Client: The target is a bacterial HicA family toxin from a type II toxin-antitoxin system. Its sequence is: MGKYEKIIFQILRGTSDTNIHFSDLIGLLKHFGFEERIKGSHHIFRKTGIEEKVNLQKDGNKAKPYQVKQVRNILITYKLEVKINE

The starting minibinder, 79 residues long, is: SLAELRMLLNLRRMLKSLLREKRRERRAMLRHRTAGNAAAIVQTKQIIDLLKPIIRHYNRAIVADGGVAEPEDNGDDDQ

Co-folded model of the target and the binder:
């Protein structure tokens, strides 16, 4: 409990975009119910009710700032809330 | 449990601090509007509007675990 809340805090604050693990972005999207498909280095996420596909290309262990910004925009656009016991 | 309540209180504190930070950033940009910060002004409002219901959610969870709710911070975000 609290792991994804801390990741969301870091993403929304926007001062740590160079220091977020790629696996944490992946785990966050799965936590919100996105289904993952992997094609090469691309991690492609879809969720029923959200028209956009999220395509994240893995390049090392840290997410790139543009990937963090992409996920931040998804959180804001679809108002994805952290659920403690969902 | 006491550990769970402490975690909820810490998370609420962090989120309220972030809300205040985003309000300060947005107010500063509104005082000095430029073509370069127009998108950031919109984005900070969107983050503020996202944070408010999240903080309310944690207030409810804290009360359910026996904690004390804090008053809502309904600062002026309507610019």
């Amino acid at each position: 409990m609290g792991k994804y809340e801390k990741i969301i805090f870091q993403i929304l604050r926007g001062t740590s975009d160079t220091n977020i693990h790629f696996s944490d972005l992946i785990g966050l999207l799965k936590h919100f119910g996105f289904e993952e498909r992997i094609k090469g280095s691309h991690h492609i996420f879809r969720k029923t009710g959200i028209e956009e596909k999220v395509n994240l290309q893995k390049d090392g262990n840290k997410a790139k700032p543009y990937q963090v910004k992409q996920v931040r925009n998804i959180l804001i656009t679809y108002k994805l809330e952290v659920k403690i016991n969902e | 449990s006491l550990a769970e309540l402490r975690m909820l209180l810490n998370l609420r504190r962090m989120l309220k601090s972030l809300l205040r930070e985003k309000r300060r950033e947005r107010r500063a940009m509104l005082r000095h509007r430029t073509a370069g910060n127009a998108a950031a002004i919109v984005q900070t409002k969107q983050i503020i509007d996202l944070l408010k219901p999240i903080i309310r959610h944690y207030n409810r969870a804290i009360v359910a675990d026996g904690g004390v709710a804090e008053p809502e911070d309904n600062g002026d975000d309507d610019q």

Where does it sit?

Consultant: Binder helices 1 and 2 lie across a helical patch that includes target Phe9, Leu12, Arg13 and Ile76, and reach the loop carrying target Lys79 and Ile84. All structures and binding outcomes here are computed predictions, not measurements. Each design is compared with the best so far, called the reference.

Client: Does p.Leu15Gly in the binder leave binding unchanged?

Consultant: No, predicted binding goes up sharply. Leu15, on helix 1, has no steady target contact, while Gly15 just grazes target Phe9. Elsewhere, binder Met7, Met14 and Gln43 gain contacts with target Gly2, Lys6 and Ile76, respectively. Removing the side chain probably lets the helices settle closer. This design becomes the reference.

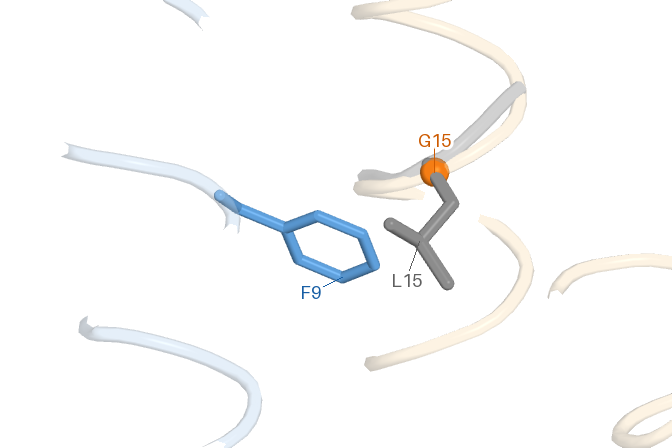
The p.Leu15Gly change beside target Phe9, with the old side chain gray, the new residue orange and the target blue. These views use one predicted model apiece and draw its polar contacts as dashes; the text goes by what most predictions agree on, which may be fewer bonds.

Client: Does p.Asp65Asn strengthen or weaken the complex?

Consultant: It is predicted to do neither. Both residues at this helix 2 position lack a lasting contact with the target, so losing the charge seems to matter little. The reference stays.

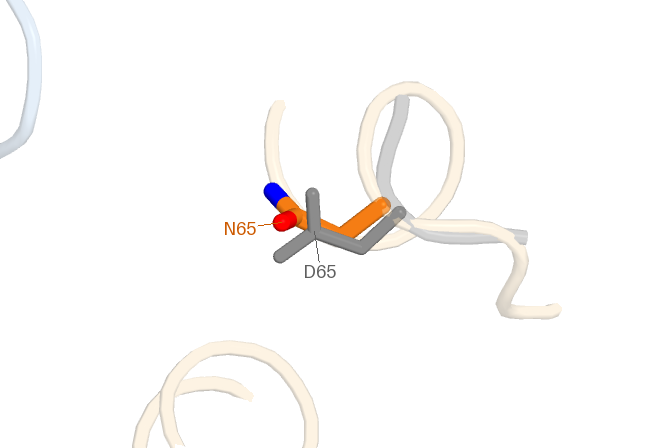
The p.Asp65Asn change, with no target residue near enough to draw.

Client: Is the design with p.Gly15Tyr, p.Leu18Asp and p.Tyr58Val a stronger or weaker binder than the reference?

Consultant: Far weaker in the prediction, with no reliable placement on the target. In the reference, all three positions touch target Phe9. Crowding that ring, putting a charge beside it and trimming its aromatic partner could each hurt. None of the changes is kept.

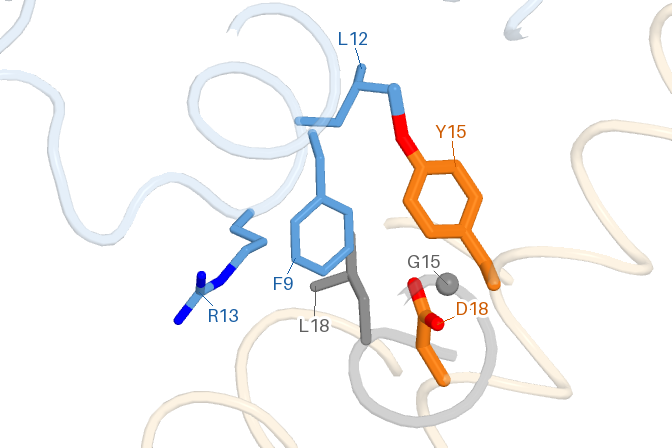
The p.Leu18Asp and p.Gly15Tyr changes with target Phe9, Leu12 and Arg13.

Client: Where does p.Ala61Gly land relative to the reference?

Consultant: On par, as modelled. Ala61 on helix 2 makes no steady contact, and glycine only brushes target Asn85. The position looks peripheral, and alanine stays.

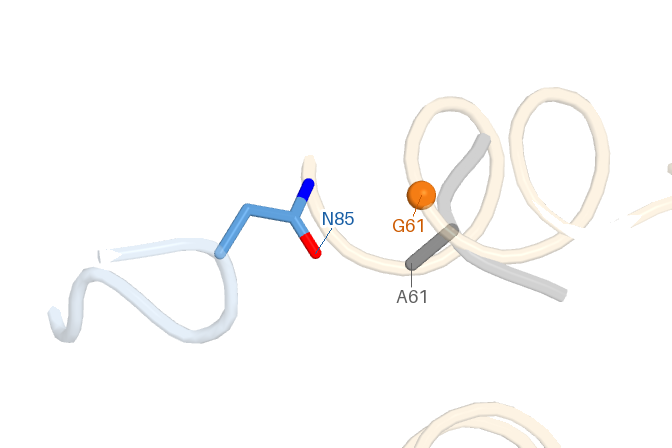
The p.Ala61Gly change beside target Asn85.

Client: Do p.Leu18Trp and p.Gln43Glu leave binding unchanged?

Consultant: No, predicted binding drops steeply, and the binder's position becomes uncertain. In the reference, which stands, Leu18 rests against target Phe9 and Arg13, while Gln43 hydrogen-bonds to target Asn73 and touches Ile76. Tryptophan may be too bulky, and glutamate loses the amide's hydrogen-bond donor, but their effects cannot be separated.

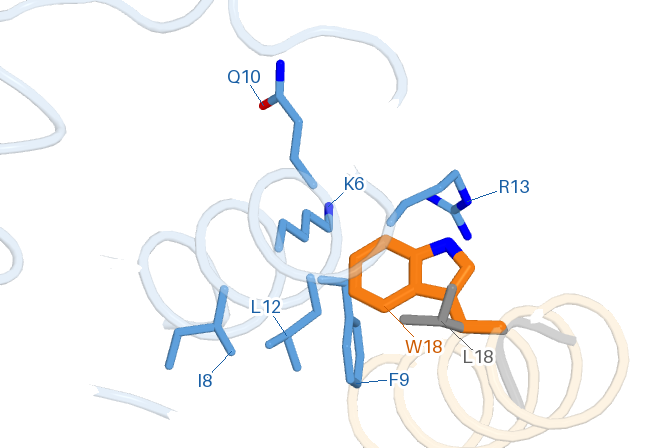
The p.Leu18Trp change laid onto the reference pose, near target Phe9, Leu12 and Arg13.

Client: Does p.Leu18Ile strengthen or weaken the complex?

Consultant: Neither, by prediction. Isoleucine keeps leucine's contacts with target Phe9 and Arg13, although binder Glu21 stops packing against that arginine. A hydrophobic side chain of the same size apparently serves equally well. Leu18 stays.

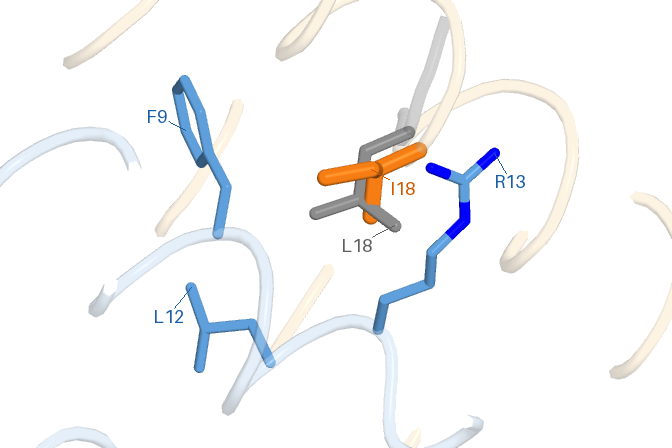
The p.Leu18Ile change with target Phe9, Leu12 and Arg13.

Client: Do p.Glu4Met and p.His57Arg make a stronger or weaker binder?

Consultant: A stronger one, as computed. On helix 1, Met4 lightly touches target Met1, where Glu4 has no steady partner. On helix 2, position 57 trades histidine's hydrogen bond to the backbone of target Ile84 for packing and a salt bridge with target Glu81. Either change could supply the gain, and both enter the reference.

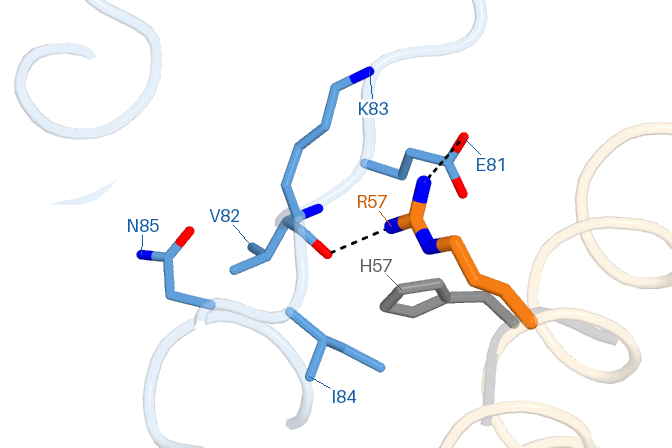
The p.His57Arg change beside target Glu81 through Asn85.

Client: Where does the design with p.Asn10Glu, p.Ile54Glu and p.Arg57Met land?

Consultant: Far below the reference in predicted binding, without a dependable pose, so it is dropped. Binder Asn10 only skims target Lys6, but Ile54 and Arg57 both lie against target Glu81. Placing a negative charge beside that glutamate while removing its salt bridge is a plausible cause.

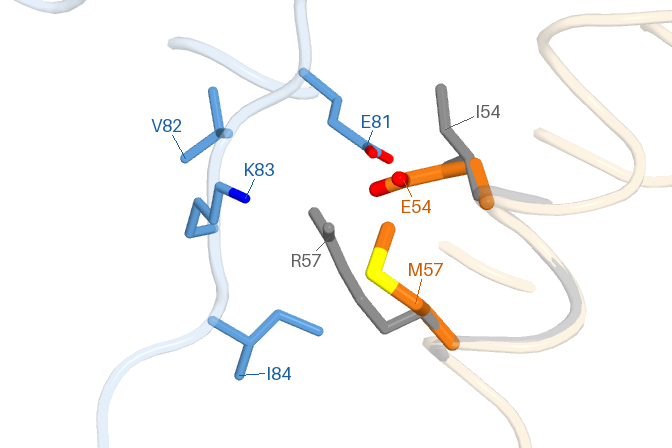
The p.Arg57Met and p.Ile54Glu changes laid onto the reference pose, with target Glu81 through Ile84.

Client: Do p.Met4Arg, p.Ile54Met and p.Arg57Ser leave binding unchanged?

Consultant: Yes, predicted binding is about the same. Position 4 shifts its faint contact from target Met1 to Ile84 and Asn85. Met54 keeps target Glu81 and adds Phe9, while Ser57 gives up the salt bridge and just reaches target Ile84. Binder Ile47 also loses target Ile76. Gains and losses may cancel, and the reference holds.

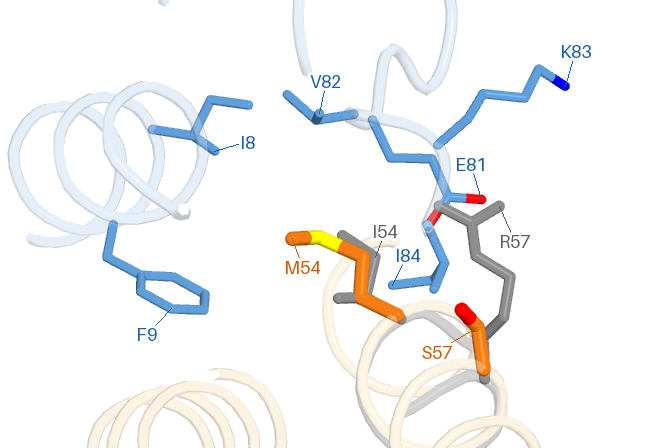
The p.Ile54Met and p.Arg57Ser changes near target Phe9, Glu81 and Ile84.

Client: Do p.Pro53Ser and p.Asp65Asn strengthen or weaken the complex?

Consultant: Neither, in the model. Unlike proline, Ser53 on helix 2 hydrogen-bonds to target Glu81, while position 65 remains unengaged. Binder Leu50 gains target Leu75, Ile76 and Glu81, and binder Ile47 loses Ile76. The added contacts bring no clear benefit, so the reference is unchanged.

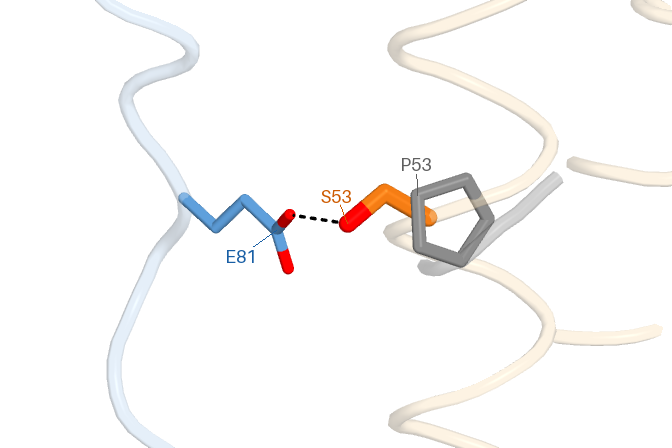
The p.Pro53Ser change beside target Glu81.

Client: Is the design with p.Gln43Asn, p.Gln46His and p.Leu50Ile stronger or weaker?

Consultant: It is predicted to be much weaker and is set aside. The shorter Asn43 loses glutamine's hydrogen bond to target Asn73 and its contact with Ile76. His46 still meets target Ile76, and position 50 leaves target Leu12 and Lys79 for Ile76. These helix 2 changes look mild, but reach and branching probably matter here.

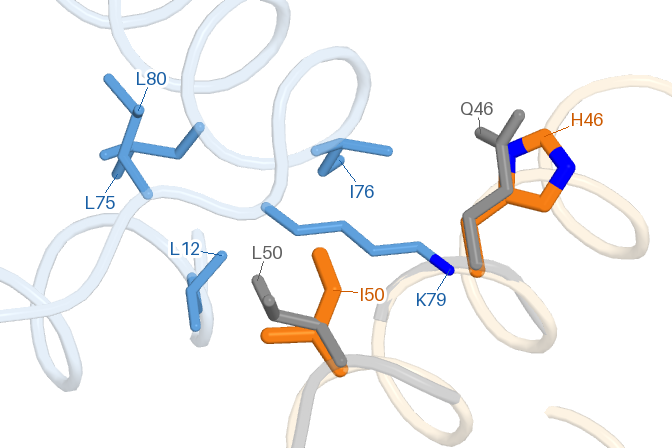
The p.Leu50Ile and p.Gln46His changes near target Leu12, Ile76 and Lys79.

Client: Where does p.Asp65Asn alone land against the current reference?

Consultant: Level with it, according to the prediction. Again neither side chain holds a target contact, and the reference stays.

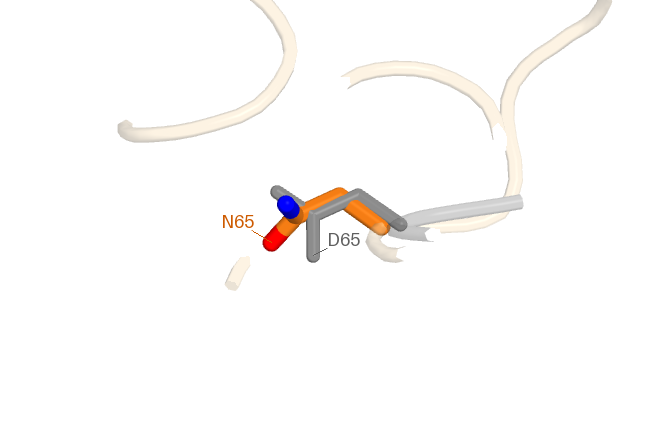
The p.Asp65Asn change, with no target residue within drawing distance.

Client: Do p.Pro53Ser, p.Arg57His and p.Asp65Asn together leave binding unchanged?

Consultant: No, predicted binding goes up, and all three join the reference. Ser53 hydrogen-bonds to target Glu81. His57 gives up arginine's salt bridge, lies against target Lys83 and Ile84, and regains the bond to the Ile84 backbone. Asn65 grazes target Asn85. Binder Leu50 gains target Leu75 and Ile76, and binder Leu51 gains target Leu12, while binder Met7 and Ile47 lose target Gly2 and Ile76, respectively.

Only His57 separates this from the earlier Ser53 and Asn65 design, so histidine appears preferable in this setting. Perhaps serine satisfies Glu81, freeing position 57 to hold the loop farther along.

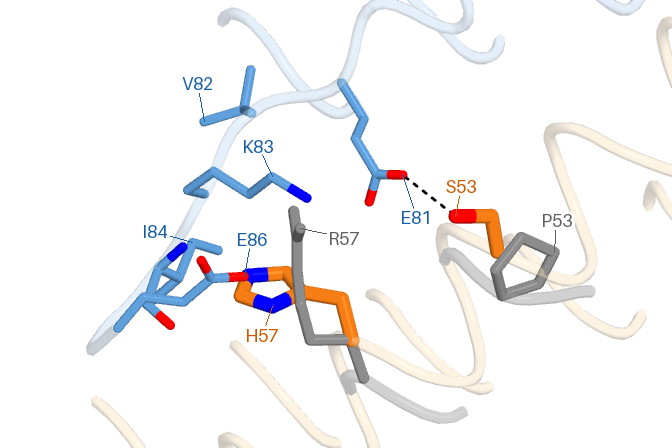
The p.Arg57His and p.Pro53Ser changes near target Glu81, Lys83 and Ile84.

Client: Do p.Gln43Leu, p.Gln46Asp and p.Leu51Trp strengthen or weaken the complex?

Consultant: They weaken the modelled complex greatly, leaving no trustworthy pose, and are discarded. In the reference, both glutamines touch target Ile76, Gln43 bonds to target Asn73, and Leu51 sits against target Phe9 and Leu12. A lost hydrogen bond, a charge on a nonpolar surface or an oversized ring could be responsible.

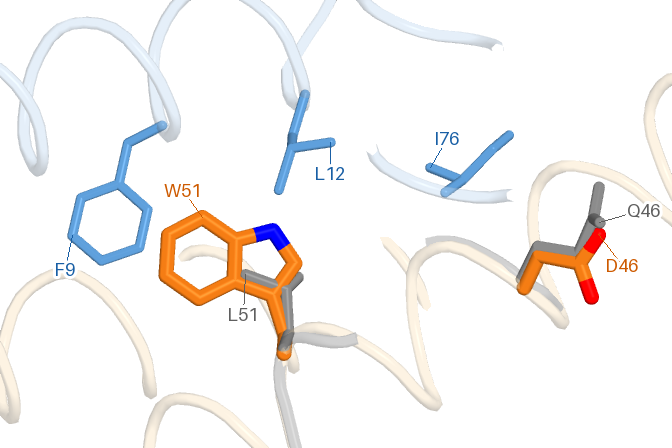
The p.Leu51Trp and p.Gln46Asp changes laid onto the reference pose, with target Phe9, Leu12 and Ile76.

Client: Do p.Met7Ile, p.Gln43Val and p.Tyr58Glu give a stronger or weaker binder?

Consultant: Neither, with expected binding about on par, so the reference remains. Ile7 keeps target Met1, Val43 loses the bond to target Asn73 and scarcely reaches Ile76, and Glu58 retains only a trace of tyrosine's contacts with target Phe9 and Ile84. Binder His57 leaves target Lys83 and switches its hydrogen bond from Ile84 to Glu81. New contacts from binder Leu11 to target Lys6 and binder Ala61 to target Ile84 may compensate.

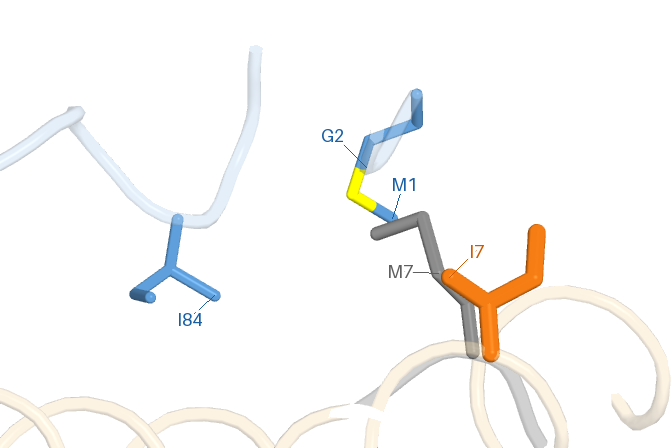
The p.Met7Ile change with target Met1, Gly2 and Ile84.

Client: Where does the design with p.Lys22Trp and p.His57Asp land?

Consultant: Below the reference, as predicted, and it is not kept. Lys22 on helix 1 contacts target Arg13 and bonds to its backbone, whereas Trp22 bonds to the backbone of target Leu12. Asp57 loses histidine's hold on target Lys83 and Ile84 and sits near the like charge of Glu81. Repulsion may contribute, as may looser packing around Arg13, which binder Glu21 also stops leaning on.

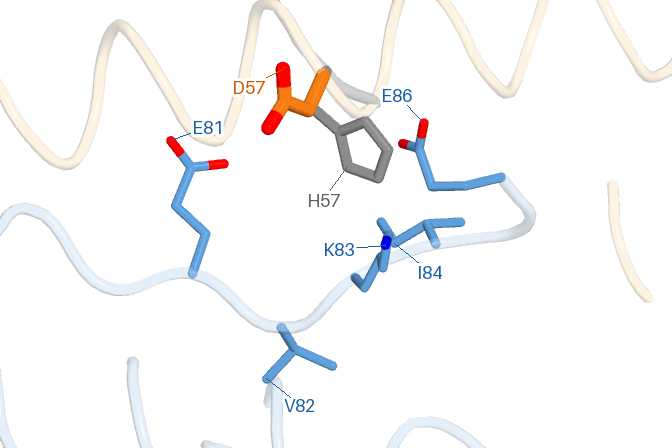
The p.His57Asp change near target Glu81, Lys83 and Ile84.

Client: Do p.Gly15Leu, p.His57Ile and p.Tyr58His leave binding unchanged?

Consultant: No, computed binding falls a long way, and the reference stands. Leu15 lacks glycine's light touch on target Phe9, and His58 keeps target Ile84 but loses Phe9. Ile57 meets target Glu81 and Ile84 without the backbone bond. Binder Leu51 and Ile54 also lose Phe9, and binder Met14 loses target Lys6. Bulk at position 15 probably props the interface open, consistent with p.Leu15Gly, though the other changes may contribute.

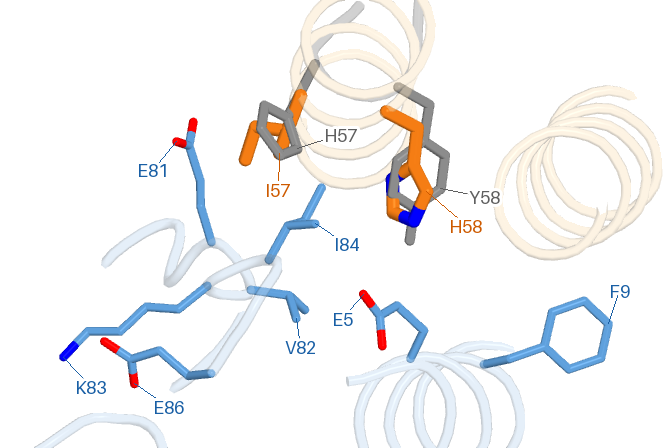
The p.His57Ile and p.Tyr58His changes near target Phe9, Glu81 and Ile84.

Client: Which design is best overall?

Consultant: The one carrying p.Glu4Met, p.Leu15Gly, p.Pro53Ser and p.Asp65Asn, with His57 as in the start. It is predicted to bind far better than the starting design, with a confidently modelled interface. Its sequence is: SLAMLRMLLNLRRMGKSLLREKRRERRAMLRHRTAGNAAAIVQTKQIIDLLKSIIRHYNRAIVANGGVAEPEDNGDDDQ

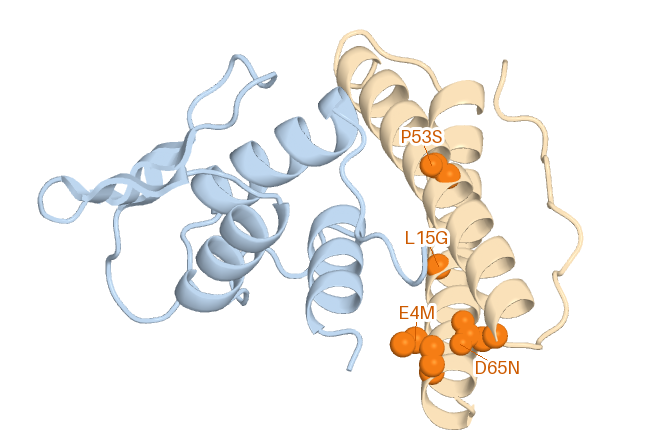
The whole final complex, with the target pale blue, the binder pale orange and side chains that differ from the start as orange spheres.

Client: What does this target want from a binder?

Consultant: The predictions favor a close, largely hydrophobic fit around target Phe9, made by binder Met14, Leu18, Leu51, Ile54 and Tyr58, with glycine leaving room at 15. Isoleucine also serves at 18. Binder Ile47, Leu50 and Leu51 cover target Leu12, while Gln43, Gln46 and Leu50 cover target Ile76.

Around that core, they favor polar partners: binder Glu21 and Lys22 for target Arg13, and Ser53 together with His57 for target Glu81 and the Ile84 backbone. Binder Gln43 bonds to target Asn73, though both it and Tyr58 are replaceable in one combination. Binder positions 61 and 65 tolerate the small changes tried.

The clearest thing to avoid is bulk at binder position 15. The predictions also lean against tryptophan at 18, 22 or 51, acidic residues at 18 or 46, and negative charge at 54 or 57 beside target Glu81, although those warnings come from combined changes and are less certain.